The target is a bacterial winged helix-turn-helix transcriptional regulator.

Target sequence: MHGLVSLLTGPWTTYILWLIRINGTLRFGQLKKQMPTISAKVLTARLRMLEEAGIIERHHEATIPPKVSYSFTRRGHELEALLDQINTLAVQWSGSEQTDGKSLSGNRAFSRPL

Starting nanobody, numbered sequentially along the chain: QVQLQESGGGLVQPGGSLRLSCAASGFDDDYYILSWVRQAPGEGREWVSAIETIRDEPYYADSVKGRFTIARDNVKNTLYLLMDSLKSDDTAVYYCARLLDDGGYGPSDFIWGQGTQVTVSS

Folding the sequences together gives this model.
Amino acid sequence: MHGLVSLLTGPWTTYILWLIRINGTLRFGQLKKQMPTISAKVLTARLRMLEEAGIIERHHEATIPPKVSYSFTRRGHELEALLDQINTLAVQWSGSEQTDGKSLSGNRAFSRPL
Amino acid sequence: QVQLQESGGGLVQPGGSLRLSCAASGFDDDYYILSWVRQAPGEGREWVSAIETIRDEPYYADSVKGRFTIARDNVKNTLYLLMDSLKSDDTAVYYCARLLDDGGYGPSDFIWGQGTQVTVSS
């Protein structure tokens, strides 16, 4: 319990996982654009942490320039049902389920932390 | 708003060494690929080296592996290319380039410097 909770409670971490959940595979810049207030340093640290924890995997083509992307590992896919339930509740608390997975009324749903 | 300035080019003899620098001014943290590209007279541009900044992983063209080293200094916001064992074939204008947008990897997705001349001649 403590290990998983510690993993998920860092700033932006659960939201990064949600973005990967709904998009499958994302590059660094694509993640950054969805979180315009996150610094590149923080996003880098979160991605490294999630990779080291075995939750996401890094794919690269060793071309010049290299093409790098991230997706869930098998272990990371085990979080999908949890992430879906978190999103469902976030939508319910913002009062509109019909805008599911998007920025919702008044305050942050999953799509816009802080 | 990011501007790139290369320096450190010049004339050297075969077997010589040079260190190229690329200083950036302005800040744009939407990029994570930093690279060197060269263009010999009458030829197209050739990717020489790149560094992926999340893991600091360097990549080299086969023609320069073992002779060139890419490095960066995040504090000074500067990219380097250390060139050893230079050959006449390395004569070119060297550009630094930084990925501006992760939507594609074409020339328009990078910010380019003005270039610095490297001439290897006895």
């Amino acid at each position: 319990m403590h290990g998983l909770v510690s993993l998920l409670t860092g700033p932006w971490t659960t939201y990064i996982l949600w973005l990967i959940r709904i998009n499958g595979t994302l590059r660094f810049g694509q993640l950054k654009k969805q979180m315009p207030t996150i610094s590149a340093k923080v996003l880098t640290a979160r991605l490294r942490m999630l990779e080291e924890a075995g939750i996401i995997e890094r794919h690269h083509e060793a071309t010049i320039p290299p093409k790098v992307s991230y997706s869930f590992t098998r272990r990371g896919h085990e979080l999908e049902a949890l992430l879906d339930q978190i999103n469902t509740l976030a939508v319910q608390w913002s009062g509109s389920e019909q805008t599911d997975g998007k920025s919702l009324s008044g305050n942050r749903a999953f799509s816009r932390p802080l | 708003q990011v501007q790139l300035q290369e320096s450190g080019g010049g004339l050297v003899q075969p077997g010589g060494s040079l260190r190229l620098s690329c200083a950036a001014s302005g800040f744009d943290d939407d990029y994570y690929i930093l690279s060197w590209v060269r263009q010999a007279p009458g030829e197209g541009r050739e990717w020489v080296s790149a560094i992926e900044t999340i893991r600091d992983e360097p990549y080299y063209a086969d023609s320069v592996k073992g002779r060139f080293t890419i490095a960066r200094d995040n504090v000074k916001n500067t990219l380097y290319l250390l060139m050893d064992s230079l050959k006449s074939d390395d004569t070119a204008v060297y550009y630094c380039a930084r990925l501006l947008d992760d939507g594609g990897y074409g020339p328009s997705d990078f910010i380019w410097g003005q270039g610095t001349q490297v001439t290897v001649s006895s």

Every structure and binding call here comes from computation rather than experiment.

## Round 1: E52Y

Binder E52, in CDR2, forms a salt bridge with target R58. After E52Y, the modelled interface is plausibly more stable, and this variant becomes the current lead.

Y52 rests against target V68. Binder D101 gains a salt bridge and Y105 a hydrogen bond to target R27, while binder I54 loses its backbone hydrogen bond to target R48. Covering the nonpolar valine may be worth more than the old charge pair.

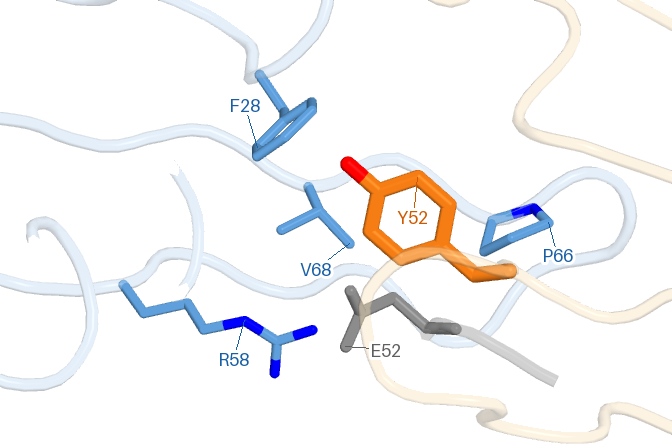
E52Y, with the old side chain gray, the new one orange, and target F28, R58, P66 and V68 blue. In every panel, a dashed line is a polar contact in that particular model; a bond that most other predictions lack is treated as absent in the text.

## Round 2: L99G/Y105D

In CDR3, L99 has no steady target contact, while Y105 hydrogen-bonds to target R27 and lies against R27, P65 and K67. The predicted binding call for L99G/Y105D is greatly weakened relative to the current lead.

The variant cannot be placed reliably. Losing the aromatic ring, loosening the loop, or both could be responsible.

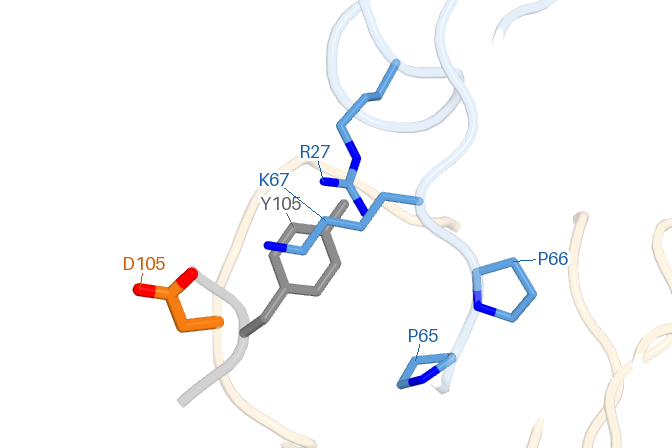
Y105D beside target R27, P65, P66 and K67.

## Round 3: Y105D

Y105D alone replaces the ring that touches target R27, P65 and K67. As far as predicted binding goes, it is detrimental.

D105 only grazes target K67, and binder Y59 loses contact with target A62. A short carboxylate apparently cannot replace the ring's broad surface, even near positive charges. The steeper drop in round 2 suggests that L99G adds harm in that pairing.

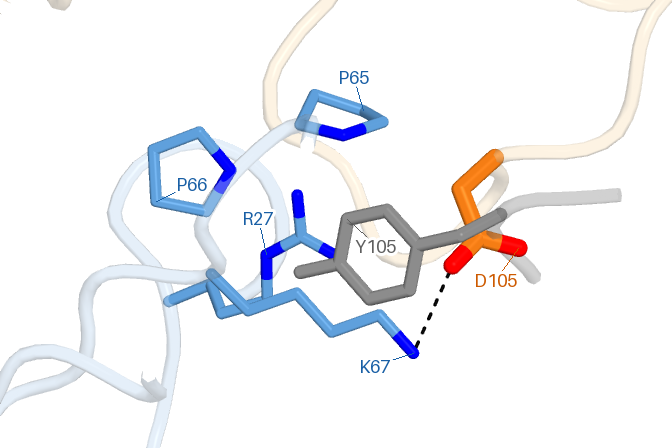
Y105D with target R27, P65, P66 and K67.

## Round 4: Y105D/G106S

The same tyrosine mutation is paired with a change at binder G106, which has no steady target contact. The Y105D/G106S variant's predicted affinity decreases sharply.

No dependable pose emerges. Since Y105D alone costs less, serine may restrict a backbone shape that glycine allows.

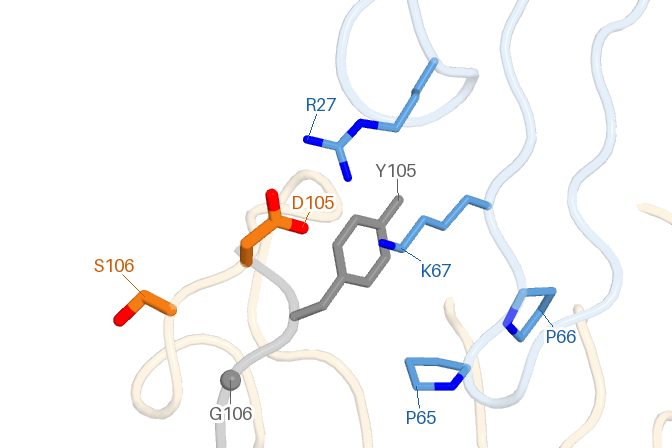
Y105D/G106S laid onto the earlier design's pose, with target R27, P65, P66 and K67.

## Round 5: D109S

Binder D109, in CDR3, makes no lasting contact with the target. The outcome of D109S is a large predicted loss of binding.

The binding mode becomes uncertain. Target contacts do not explain this, though the aspartate might help shape its own loop.

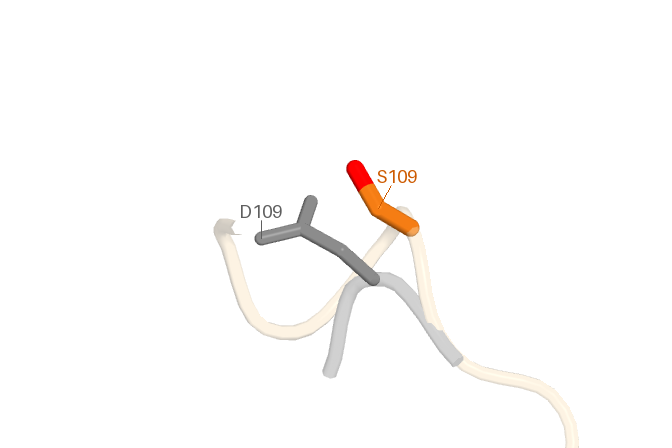
D109S laid onto the earlier design's pose, with no target residue near enough to draw.

## Round 6: I33W/R55K

CDR1 residue I33 touches target P65 and P66. CDR2 residue R55 forms a salt bridge with target E51 and lies against target R48 and R58 despite their like charge. After I33W/R55K, the interface is predicted to be far less stable.

Neither new side chain can be located with confidence. Tryptophan may crowd the prolines, or lysine may lack the reach and flat surface of arginine.

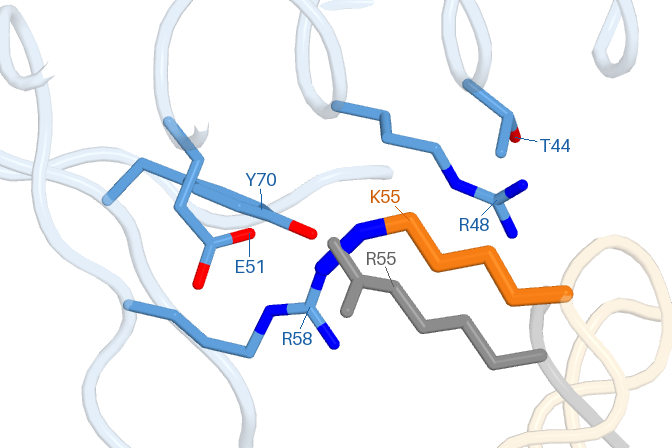
R55K near target T44, R48, E51, R58 and Y70.

## Round 7: D101N

Binder D101, in CDR3, forms a salt bridge with target R27 and a backbone-to-backbone hydrogen bond with target G29. For D101N, the computed call is much weaker binding than the current lead.

The complex has no reliable pose. Asparagine keeps roughly the same size but drops the charge, which points to the salt bridge as important.

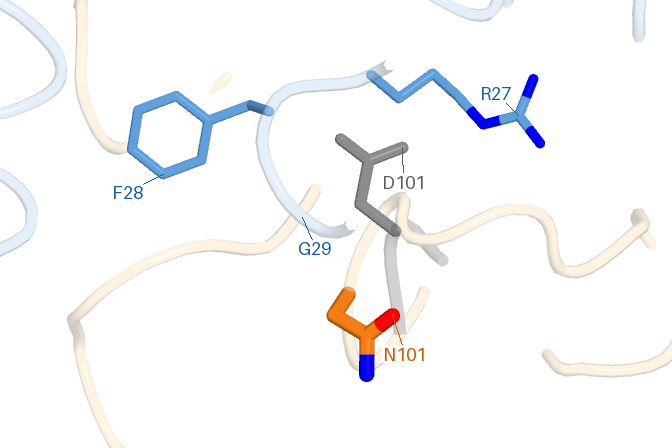
D101N beside target R27, F28 and G29.

## Round 8: Y52P/D102K

Binder Y52 touches target V68, and CDR3 residue D102 touches target G29. For predicted binding, Y52P/D102K is strongly detrimental.

The new contacts cannot be assigned. Proline removes the ring and may distort CDR2, while lysine reverses a charge near a basic part of the target. Either could account for the loss.

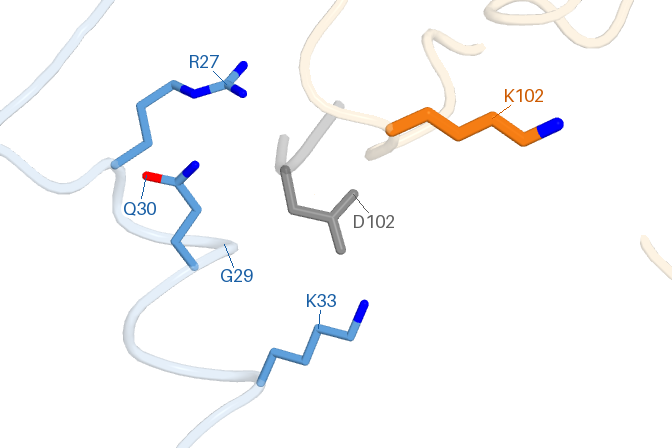
D102K laid onto the earlier design's pose, with target R27, G29, Q30 and K33.

## Round 9: E57W

Binder E57, in CDR2, forms a salt bridge with target R58. The E57W variant's predicted affinity is roughly maintained, and the current lead keeps E57.

W57 lies against target R58 and H60, while binder I54 loses contact with target T44 and binder R55 no longer rests on target R58. The new packing seems to offset what is given up.

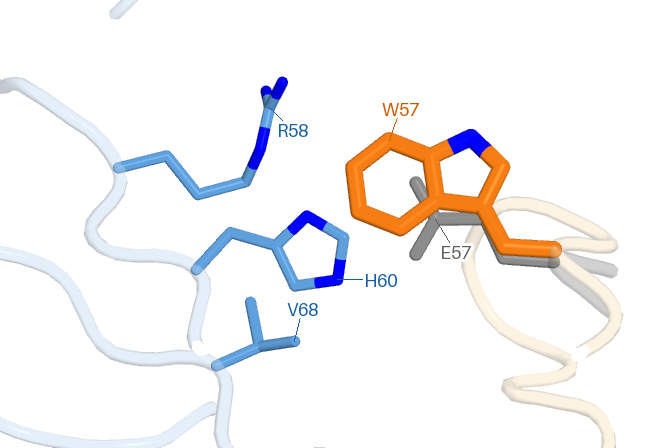
E57W with target R58, H60 and V68.

## Round 10: P58T/L99G

Neither binder P58, in CDR2, nor L99, in CDR3, touches the target consistently. The outcome of P58T/L99G is a large predicted gain in binding, and both mutations join E52Y in the current lead.

The new residues make no steady contact either, but binder Y52 now also reaches target P66. Altered backbone freedom may let the loops settle better. Neither mutation can be credited alone, and round 2 suggests that the effect of L99G depends on its company.

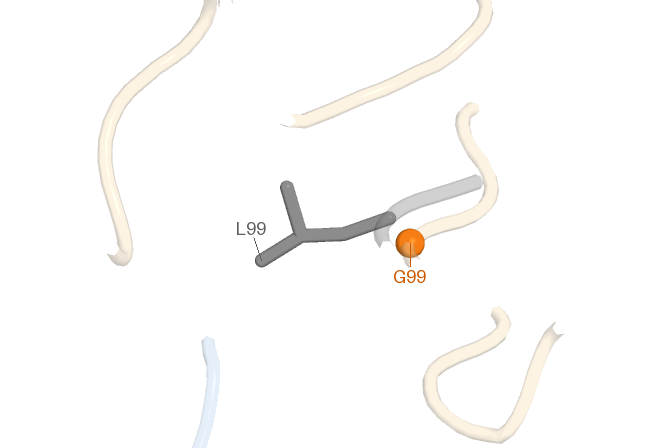
L99G, with no target residue close enough to draw.

## Round 11: R55P

Binder R55 still pairs with target E51 and leans on target R48 and R58. After R55P, the modelled interface is plausibly much less stable.

No trustworthy pose results. Proline cannot form the salt bridge and constrains the backbone, and both effects may contribute.

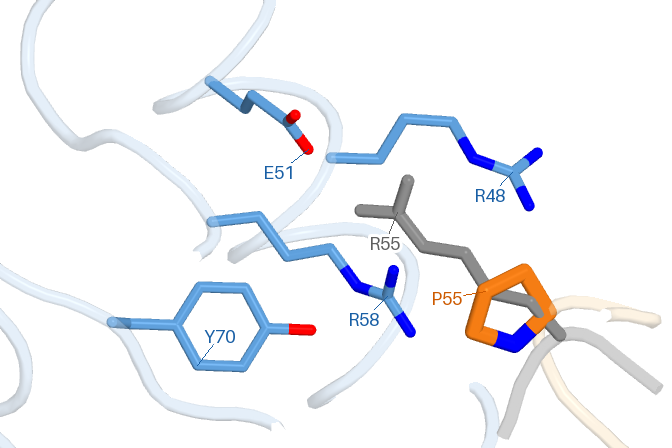
R55P near target R48, E51, R58 and Y70.

## Round 12: D101I/Y105R

Binder D101 and Y105 both hold target R27, through a salt bridge and a hydrogen bond respectively. The predicted call for D101I/Y105R is binding far below that of the current lead.

The variant's placement is uncertain. Removing a negative charge and adding a positive one likely makes CDR3 a poor partner for that arginine.

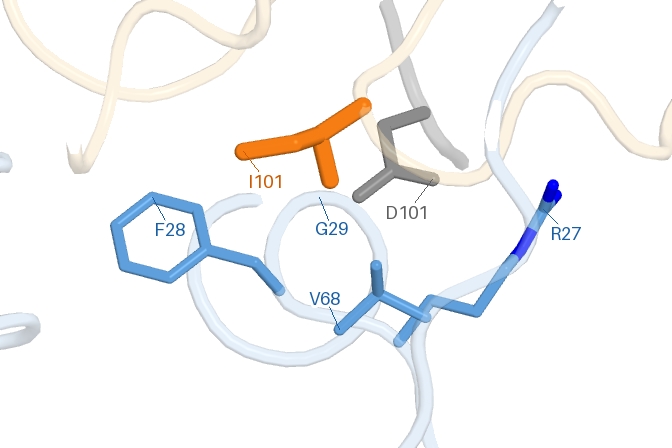
D101I laid onto the earlier design's pose, with target R27, F28, G29 and V68.

## Round 13: Y105R

Y105R alone replaces the ring against target R27, P65 and K67. As far as predicted binding goes, it is highly detrimental.

R105 finds no steady partner, binder I33 loses target P65, and binder D102 loses target Q30. Charge repulsion may contribute, but since aspartate also fares poorly here, the missing tyrosine is the likelier common cause.

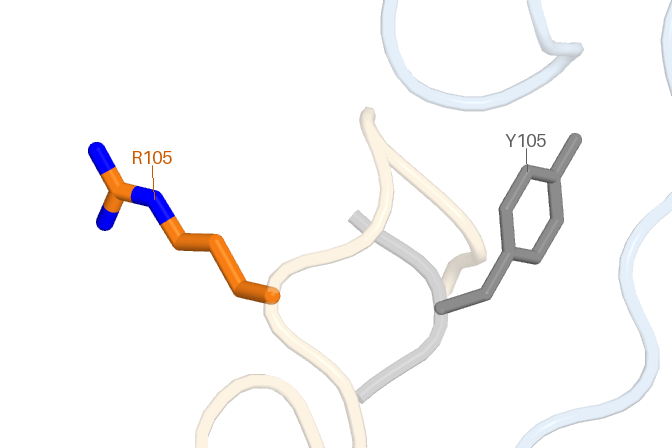
Y105R with the old binder laid onto the new pose and no target residue near enough to draw.

## Round 14: Y52E/S108G

Binder Y52 covers target P66 and V68, while CDR3 residue S108 has no steady contact. The Y52E/S108G variant's predicted affinity falls steeply.

E52 regains the salt bridge to target R58 but gives up the ring's contacts, and binder Y105 no longer lies against target R27. G108 makes no lasting contact. This fits the preference for tyrosine in round 1, although S108G may share the blame.

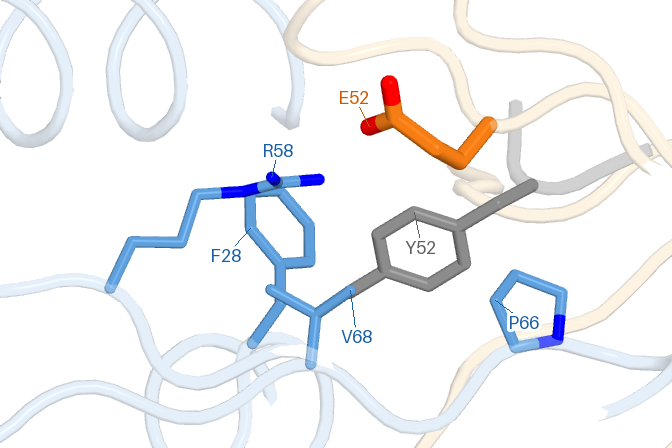
Y52E with target F28, R58, P66 and V68.

## Round 15: R55Y/F110Y

Binder R55 pairs with target E51, and CDR3 residue F110 rests on target P65. The outcome of R55Y/F110Y is a large loss in predicted binding.

Y55 contacts target R48, R58 and Y70 and hydrogen-bonds to Y70, and binder I54 regains its backbone bond to target R48. However, the salt bridge is gone and Y110 only brushes target P65. Either loss might outweigh the additions.

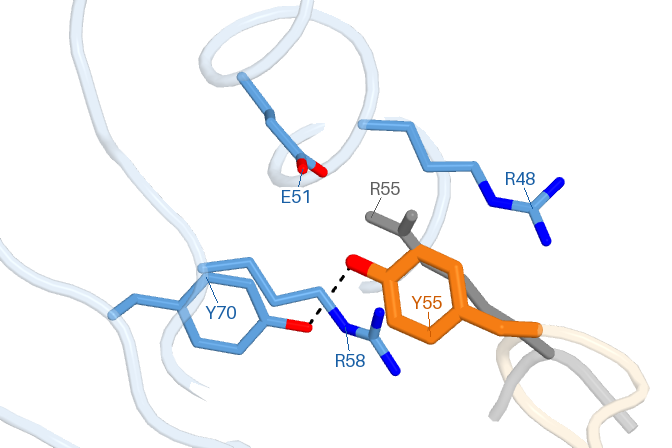
R55Y beside target R48, E51, R58 and Y70.

## Round 16: E57W/G104W

Binder E57 pairs with target R58, and CDR3 residue G104 just skims target R27. After E57W/G104W, the interface is expected to be much less stable.

W57 meets target R58 and H60, and W104 meets target R27. Binder I33 shifts from target P65 to P66, while binder Y52 and I54 lose target P66 and F28 respectively. E57W is neutral on the earlier lead, so bulk at 104 is the likelier cause, though it is not tested alone.

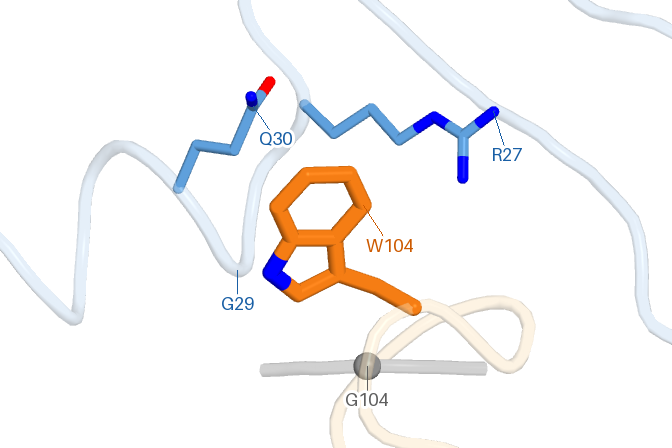
G104W with the old binder laid onto the new pose, beside target R27, G29 and Q30.

## Round 17: Y59A

Binder Y59, in CDR2, hydrogen-bonds to target H60 and spans H60, A62, I64 and P66. The computed binding call for Y59A is greatly weakened relative to the current lead.

A59 keeps only target I64 and P66. Binder Y31 replaces Y32 against target F28, and binder D102 loses target Q30. A methyl group is probably too small to cover this surface, and it offers no hydrogen bond.

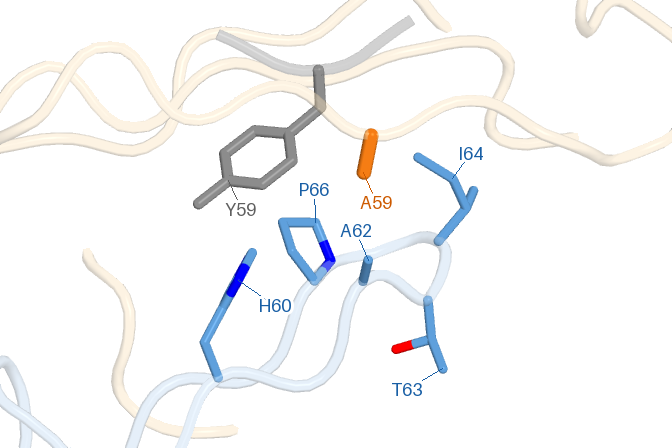
Y59A with target H60, A62, T63, I64 and P66.

## What the predictions favor

The best design carries E52Y/P58T/L99G. It is predicted to bind far better than the start, with moderate confidence in the modelled interface.

Final sequence: QVQLQESGGGLVQPGGSLRLSCAASGFDDDYYILSWVRQAPGEGREWVSAIYTIRDETYYADSVKGRFTIARDNVKNTLYLLMDSLKSDDTAVYYCARGLDDGGYGPSDFIWGQGTQVTVSS

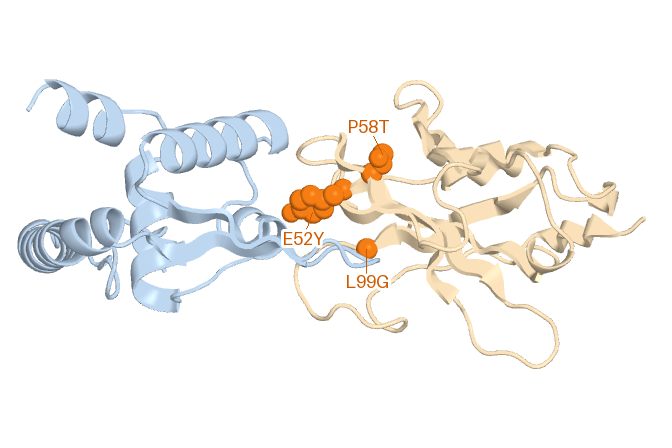
The final complex, with the target pale blue, the binder pale orange and side chains that differ from the start as orange spheres.

Along the target's stretch from H60 to V68, the predictions favor aromatic and nonpolar cover. Binder Y52, Y59 and Y105 have the clearest support, with I33, framework W47 and F110 completing the modelled contact. Target R27 is best served by a negative charge at binder 101 together with the tyrosine at 105. At binder 55, arginine paired with target E51 is favored, while position 57 accepts glutamate or, as a single change, tryptophan.

Positions without steady contacts also appear to matter: the predictions favor binder T58 with G99, and keeping D109. They disfavor either charge at 105, a neutral residue at 101, proline at 55 and a small side chain at 59. Less directly, they also argue against replacing the CDR3 glycines at 104 and 106.